Designing an antibody Fv against a Persicobacter DUF1801 protein

The target, a DUF1801 domain-containing protein from Persicobacter: MGSVHVDHWIAQRPAPQRQMFEELRYLIKSQSSDISEKISWSIPFFYFNGPLCYLKPDAEGGIAVSFMKGYLMDQTEFPLLEQQGRKQVRSILLQSVEEIASSNLEIYLQVAMSINAEK

The starting antibody Fv: VH: EVQLVESGGGLVQPGGSLRLSCAASGYTSKYDTINWVRQAPGKGLEWVGWIMPFSGHATYAADFKRRFTFSLDTSKSTAYLQMNSLRAEDTAVYYCAKTDFPPRRGENPFDVWGQGTLVTVSS VL: DIQLTQSPSSLSASVGDRVTITCSASQDIYNVLNWYQQKPGKAPKVLIYFADRLQSGVPSRFSGSGSGTDFTLTISSLQPEDFATYYCQQSYRKPYTFGQGTKVEIK

Predicted starting complex, target first:
């Protein structure tokens, strides 16, 4: 498990983003005790029966929650997902802790986890 | 219009079991969640847990997770609450309630409730 | 678990009165708080969601305010149909929790 590395990585974030990363990490890990985490490509990755999602800071101080199999989640039904020119990955762009708390991200996570569990 | 109807309540002895049903009609999104909430006579509301019908994934409040199990029959648009090892303090009206998906920001309350079914646990 | 404490537990008021009910959370829940109305023998009905947003079909005399740990439901001019029990509920963290309720009675 890479939890110590994720701890250190988050501690290095600018103060406004740090709280957002901690909230997102908590929310993701709370979906299942089987979720693991590590730093990959210099950002936090989360796994549940394979790669699930990763957290990427953006230049404007927000965070993208990026679903590895997001293309399997219909954007008509999951309207916060944005493609941003990618074939498979879909992201939810969040600018504040309030946006995280109001996003219903746990539904997006549960659907993504269900997709992984089908294999 | 979405409607939820609970059934299966009744009188049961301590240690007994009972299965409640929550039948949904007019249900339009497979990603809505079904929540179970109970209310002891003259008391406040208590969240029991929720299930997502699409995946069958469920979360329970800690006090219930060993004795209560959620399940689904998607062909009948019905969620079930299996209650085991019932105690006197489980006496309550049991509601099912749903939240909408896709979520809007600042949502989602339990926007549709059934009328409840009474469970009485008494010797 | 997040505890929600409502105040007062009950109140008596007259038609036309301004009624204020408070809900205090044991930790920061941002604005992820809902208000419900329940009449005897009936299921709860949502009034306010996300602290201050009025549910469709709910009269504008109901309003909500607050964020963080302290929240308020206000009824600007109490009507006969508003005599009921009111509950706050947080959906920020599982398990979701309710306040203990505030009974609004006719004076």
């Amino acid at each position: 498990m890479g939890s110590v590395h994720v701890d250190h990585w988050i501690a290095q974030r600018p103060a406004p983003q740090r709280q957002m990363f901690e909230e997102l990490r908590y929310l993701i890990k709370s979906q299942s005790s089987d979720i693991s985490e590590k730093i990959s490509w210099s950002i936090p990755f989360f796994y549940f029966n394979g790669p699930l999602c990763y957290l990427k800071p953006d230049a404007e101080g927000g965070i993208a929650v990026s679903f590895m199999k997001g293309y399997l989640m219909d954007q008509t039904e999951f309207p916060l997902l944005e493609q941003q020119g990618r074939k498979q990955v879909r992201s939810i762009l969040l600018q504040s802790v309030e946006e995280i708390a109001s996003s219903n991200l746990e539904i997006y996570l549960q659907v993504a986890m269900s997709i992984n569990a089908e294999k | 219009e979405v409607q939820l109807v609970e059934s299966g309540g009744g009188l049961v002895q301590p240690g007994g079991s009972l299965r409640l049903s929550c039948a949904a009609s007019g249900y339009t999104s497979k990603y809505d969640t079904i929540n179970w909430v109970r209310q002891a006579p003259g008391k406040g509301l208590e969240w029991v847990g929720w299930i997502m019908p699409f995946s069958g994934h469920a979360t329970y409040a800690a006090d219930f997770k060993r004795r209560f199990t959620f399940s689904l029959d998607t062909s009948k648009s019905t969620a079930y609450l299996q209650m085991n090892s019932l105690r006197a303090e489980d006496t309550a009206v049991y509601y099912c309630a749903k939240t909408d998906f896709p979520p809007r920001r600042g949502e989602n309350p339990f926007d549709v409730w059934g009328q409840g079914t009474l469970v009485t646990v008494s010797s | 678990d997040i505890q929600l404490t409502q105040s007062p537990s009950s109140l008596s008021a007259s038609v036309g009165d301004r009624v204020t009910i408070t809900c205090s959370a044991s930790q920061d829940i941002y604005n992820v708080l809902n208000w419900y109305q329940q009449k005897p023998g009936k299921a709860p009905k949502v009034l306010i969601y996300f602290a201050d947003r009025l549910q469709s079909g709910v009269p504008s005399r109901f309003s909500g305010s607050g964020s963080g740990t302290d929240f308020t439901l206000t009824i600007s001019s109490l009507q006969p149909e508003d005599f009921a029990t009111y509950y706050c509920q947080q959906s920020y963290r599982k398990p979701y929790t309710f306040g203990q309720g505030t009974k609004v009675e006719i004076k």

The site combines helical residues, chiefly Glu23, Tyr26 and much of the stretch from Val97 to Ser114, with loop residues Glu77 to Leu80 and Asn104. Target residues have no prefix, while H: and L: mark the binder's heavy and light chains, each numbered sequentially. Every structure and outcome here comes from structure prediction, and no binding has been measured.

What happens with H:Y31N/L:Y92L? H:Tyr31 hydrogen-bonds to Glu77 and lies against Phe78 and Val111, while L:Tyr92 hydrogen-bonds to Glu23. Computed binding goes down sharply, and the antibody can no longer be placed reliably. The shorter side chains probably cannot replace rings that reach glutamates, though either change could be responsible.

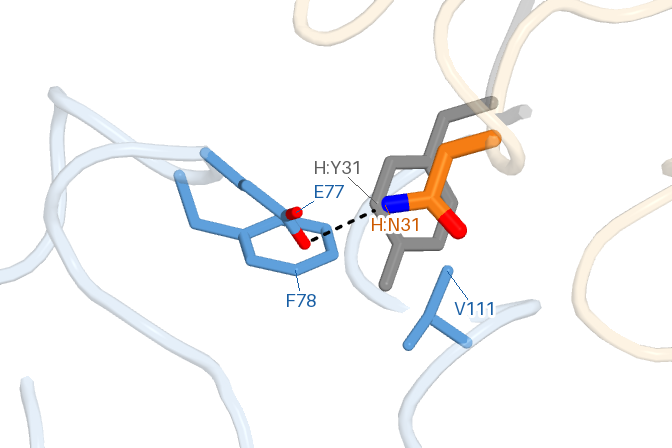
H:Y31N beside Glu77, Phe78 and Val111, with the old side chain gray, the new one orange and target residues blue. Each close-up shows one of several predicted models, with close polar atoms joined by dashes; the text goes by what most predictions agree on, which may be fewer bonds.

What does H:F101Y do to a ring that touches Phe78, Ile107 and Tyr108? It is predicted to be harmless but no better, so the starting design remains the current lead. The tyrosine bonds to the Glu77 backbone and keeps Phe78 and Ile107 but leaves Tyr108, perhaps an even trade.

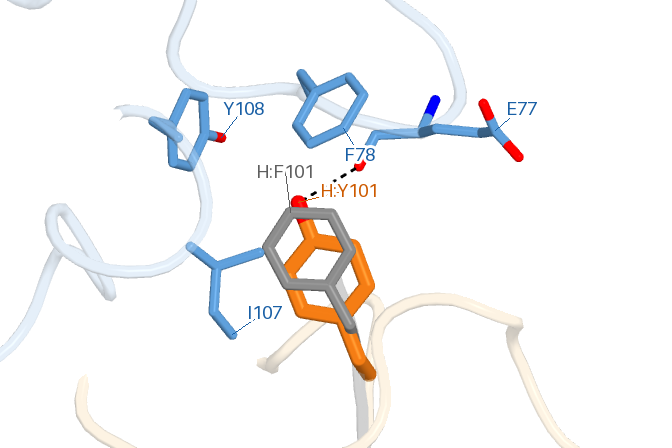
H:F101Y with Glu77, Phe78, Ile107 and Tyr108.

How does H:Y31I/L:Y30R fare? It replaces the tyrosine at Glu77 along with L:Tyr30, which bonds to Gln19 and touches Val97. The variant is predicted to impair binding severely, and no dependable arrangement emerges. Isoleucine is hydrophobic but cannot bond to Glu77 through its side chain, which may matter, as may the loss of the light-chain ring.

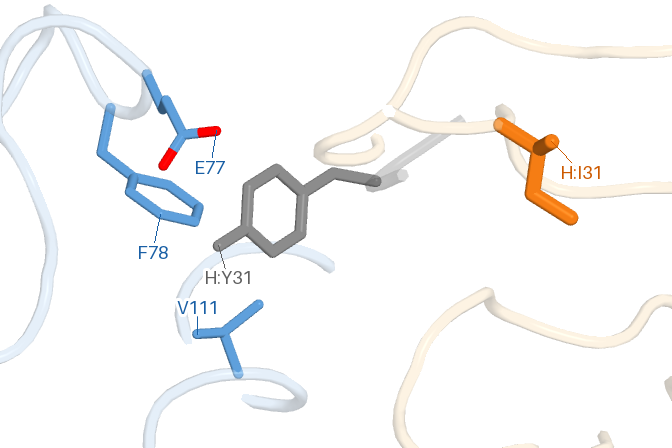
H:Y31I laid onto the earlier design's pose, near Glu77, Phe78 and Val111.

What comes of H:G106N, where the glycine only grazes Ser102? The modelled interface improves, and this variant becomes the current lead. H:Asn106 forms a backbone-to-backbone hydrogen bond with Ser102, H:Pro102 gains a backbone bond to Asn104, and H:Tyr31 reaches Ile107. H:Phe101 trades Phe78 and Tyr108 for Glu106, and L:Tyr30 loses Gln19. Since the new bonds involve backbone, replacing flexible glycine may settle CDR-H3 into a better-fitting shape.

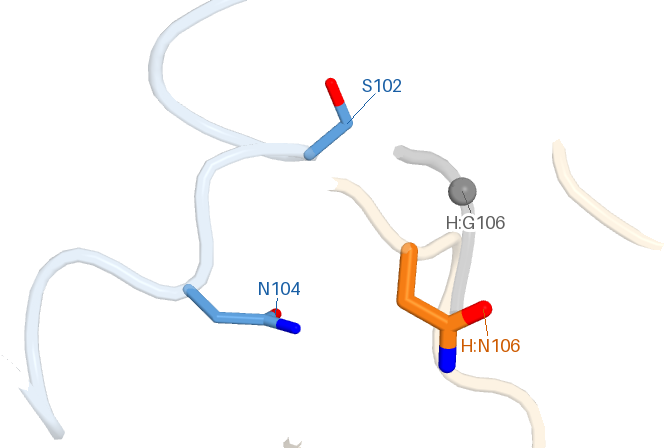
H:G106N with Ser102 and Asn104.

What about H:Y31R/H:R104A? H:Tyr31 now bonds to Glu77 and touches Ile107, while H:Arg104 brushes Pro79. Computed binding falls steeply, leaving the complex too uncertain to describe. Arginine could in principle pair with Glu77, but charge may be a poor substitute for a flat ring here. The alanine could also contribute.

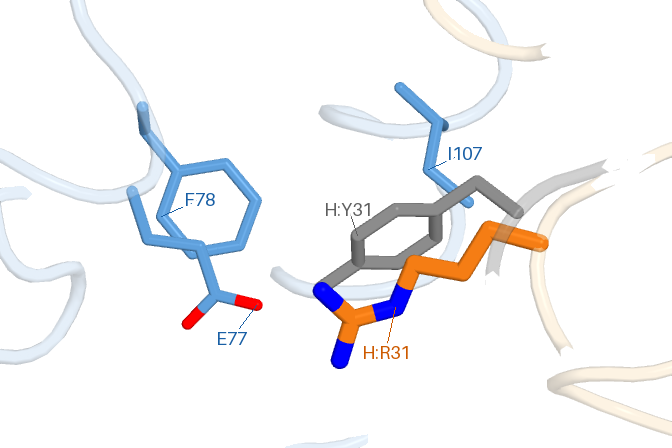
H:Y31R laid onto the earlier design's pose, near Glu77, Phe78 and Ile107.

How does the interface respond to H:R105N/L:R93H? H:Arg105 skims Ser102 and Asn104, whereas L:Arg93 makes a salt bridge with Glu23 and rests against Tyr26. The modelled interface deteriorates greatly. Histidine hydrogen-bonds to Glu23 but loses the bridge and Tyr26, and H:Asn105 finds no lasting partner. A shorter, mostly neutral side chain probably suits Glu23 less well, though the two changes are not separated.

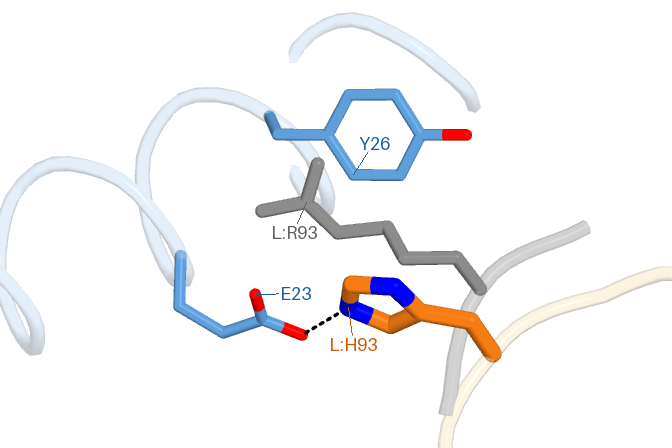
L:R93H with Glu23 and Tyr26.

What follows from L:N31T/L:R93S, which replaces that same bridging arginine and an asparagine in faint contact with Glu98? The pair is predicted to be very harmful. L:Thr31 gains a hydrogen bond to Glu98, but L:Ser93 makes no consistent contact. Both variants lacking L:Arg93 fare badly, suggesting that its charge and reach matter.

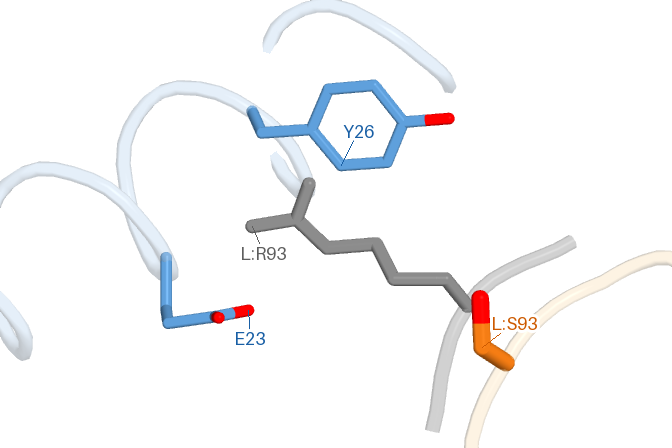
L:R93S with Glu23 and Tyr26.

What is the effect of H:Y31M/L:Y30W? The heavy-chain tyrosine engages Glu77 and Ile107, and the light-chain one lies along Val97 and Glu98. Computed binding drops far below that of the current lead, with no trustworthy placement. Hydrophobic bulk alone seems insufficient at one or both positions: methionine lacks the hydroxyl, and tryptophan may be too large.

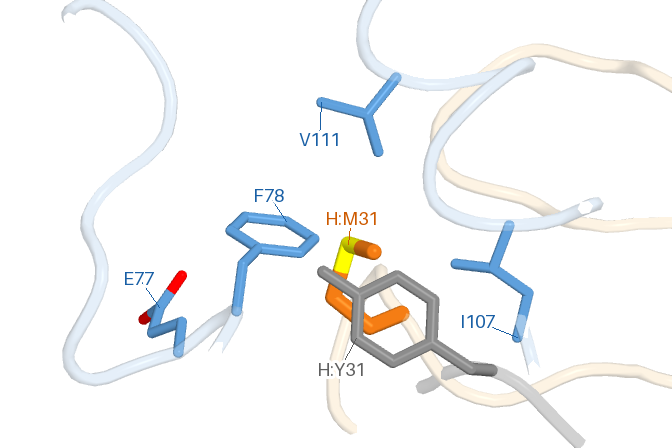
H:Y31M with Glu77, Phe78, Ile107 and Val111.

Where does H:H57N/H:F101Y take the design? H:His57 touches Gln110, and H:Phe101 now meets Asn104, Glu106 and Ile107. The pair is predicted to improve binding, and both changes join the current lead. H:Asn57 hydrogen-bonds to Gln110, while H:Tyr101 bonds to the Glu77 backbone and touches Phe78 and Ile107. H:Arg104 gains contact with Leu80 and a backbone bond to Asn104, although H:Asn108 loses its bond there. The new polar pairings plausibly help, but the tyrosine was neutral in an earlier setting, and neither change can take sole credit.

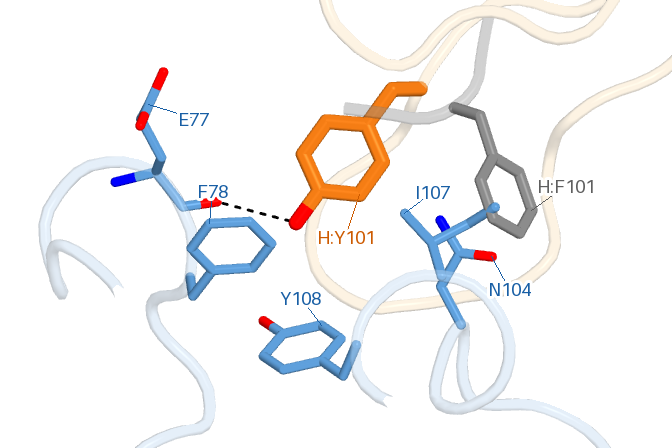
H:F101Y with the old binder laid onto the new pose, among Glu77, Phe78, Asn104, Ile107 and Tyr108.

What happens to CDR-H3 with H:P102N/H:P103L? The prolines make backbone bonds to Asn104 and Tyr108 respectively, and H:Pro103 touches Pro79. Computed binding goes down. Both bonds survive and leucine meets Glu77, Phe78 and Ile107, but H:Tyr101 loses its bond to Glu77 and H:Ser55 its bond to Gln110. One or both prolines may hold a shape that positions other residues.

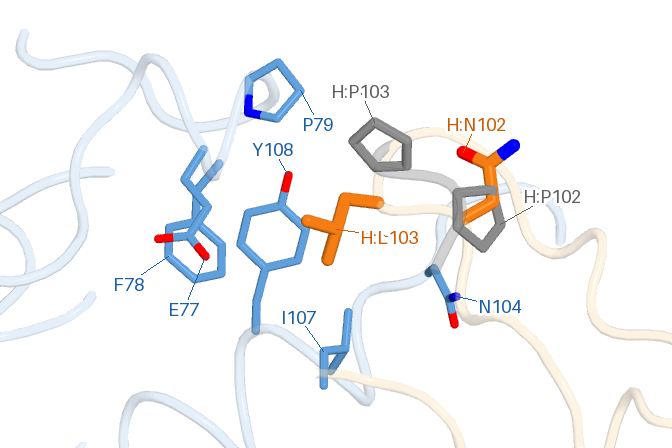
H:P102N/H:P103L with Glu77, Phe78, Pro79, Asn104, Ile107 and Tyr108.

How does H:N106W/L:Y92F compare? H:Asn106 holds the backbone bond to Ser102, and L:Tyr92 bonds to Glu23 and touches Ala101. The variant is predicted to impair binding. Tryptophan lies against Glu99 instead, phenylalanine keeps the packing without the hydrogen bond, and both CDR-H3 prolines lose their backbone bonds. Added packing apparently fails to repay the lost polar contacts.

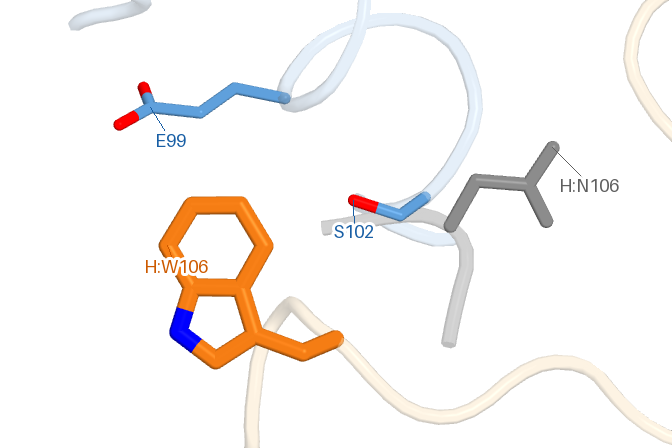
H:N106W with the old binder laid onto the new pose, beside Glu99 and Ser102.

What does H:K30Y do, given a lysine that just brushes Glu77? The modelled interface deteriorates sharply. The tyrosine finds no stable partner, and CDR-H2 loses contacts with Gln110 and Ser114 while the heavy chain gains others at Glu106 and Ile107. Losing positive charge near an acidic residue may matter, but the contacts do not explain so large an effect.

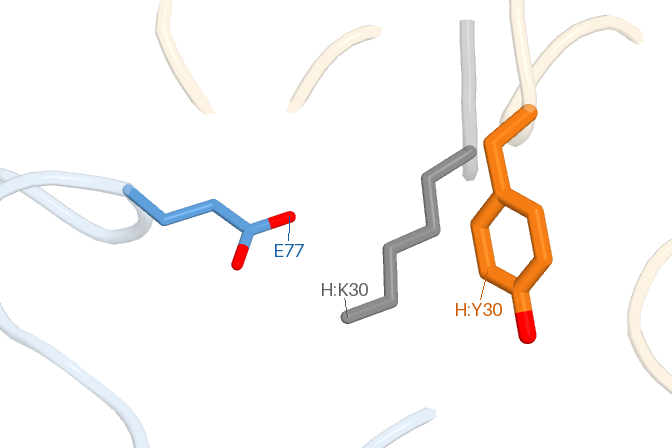
H:K30Y with Glu77.

What results from H:S55N/L:V32L? The serine bonds to Gln110, and the valine scarcely reaches Ala101. Computed binding goes up, making this the current lead. H:Asn55 keeps the bond, and L:Leu32 sits against Ala101. H:Phe54 shifts from Ser114 to Ile107 and Gln110, and H:Tyr101 gives up its Glu77 bond. The longer leucine may fill space beside the small alanine, though either change could drive the gain.

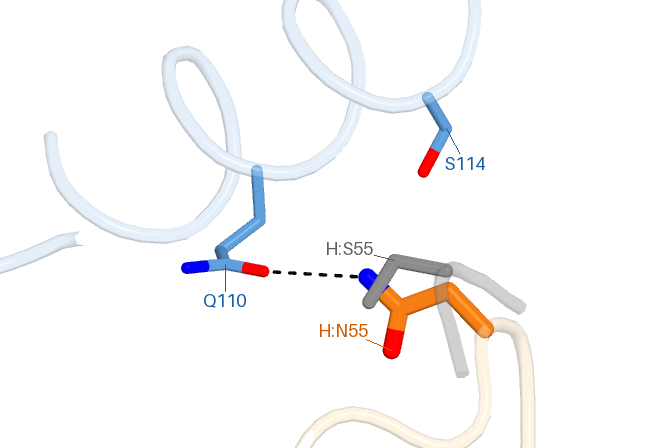
H:S55N with Gln110 and Ser114.

What does H:P103L do alone? The proline now touches Glu77, Phe78, Ile107 and Tyr108, with a backbone bond to Tyr108. The change is predicted to be harmful. Leucine keeps all those contacts, yet H:Tyr101 loses its present hydrogen bond and packing with Glu106, and H:Phe54 leaves Ile107. This suggests that proline's rigidity serves the surrounding interface.

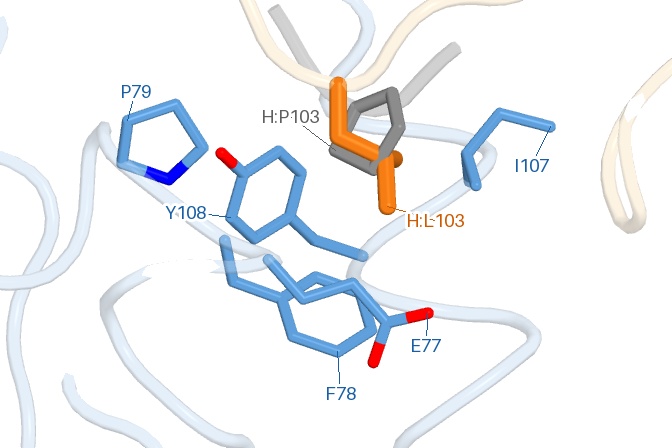
H:P103L with Glu77, Phe78, Pro79, Ile107 and Tyr108.

How about H:S29N/H:P103L, which replaces the same proline plus a serine with no regular target contact? Computed binding again goes down. H:Asn29 stays disengaged, leucine keeps the proline's partners, and the same neighboring contacts disappear, although H:Met52 gains Glu106. The asparagine seems to offer no rescue.

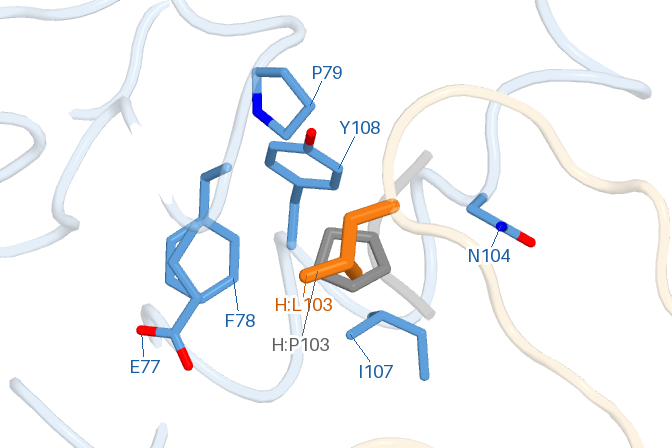
H:P103L with Glu77, Phe78, Pro79, Asn104, Ile107 and Tyr108.

The best design overall carries H:S55N/H:H57N/H:F101Y/H:G106N/L:V32L. It is predicted to bind far better than the start, with a confidently modelled interface.

Its sequence: VH: EVQLVESGGGLVQPGGSLRLSCAASGYTSKYDTINWVRQAPGKGLEWVGWIMPFNGNATYAADFKRRFTFSLDTSKSTAYLQMNSLRAEDTAVYYCAKTDYPPRRNENPFDVWGQGTLVTVSS VL: DIQLTQSPSSLSASVGDRVTITCSASQDIYNLLNWYQQKPGKAPKVLIYFADRLQSGVPSRFSGSGSGTDFTLTISSLQPEDFATYYCQQSYRKPYTFGQGTKVEIK

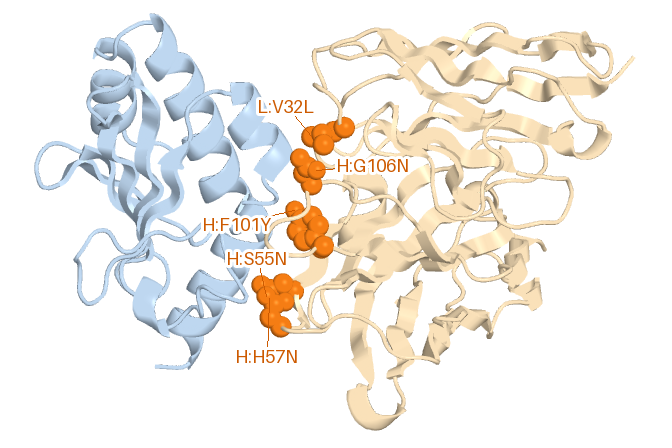
The whole final complex, with the target pale blue, the binder pale orange and side chains that differ from the start as orange spheres.

What does this target want from a binder? The predictions favor aromatic rings over the Phe78, Ile107 and Val111 patch, supplied by H:Tyr31, H:Phe54 and H:Tyr101. They also favor partners for the surrounding glutamates: tyrosine hydroxyls from H:Tyr31, H:Tyr101 and L:Tyr92 for Glu77, Glu106 and Glu23, and long positive side chains from L:Arg93 and L:Lys94 for Glu23 and Glu106. The best model has small amides, H:Asn55 and H:Asn57, facing Gln110, and hydrophobic L:Leu32 and L:Tyr30 against Ala101. Much of this rests on contacts or paired changes, while single changes support H:Asn106 beside Ser102, rigid H:Pro103 and H:Lys30. The predictions argue against replacing the contacting tyrosines, neutralizing L:Arg93, loosening the CDR-H3 prolines, or assuming that a residue with little direct contact is free to change.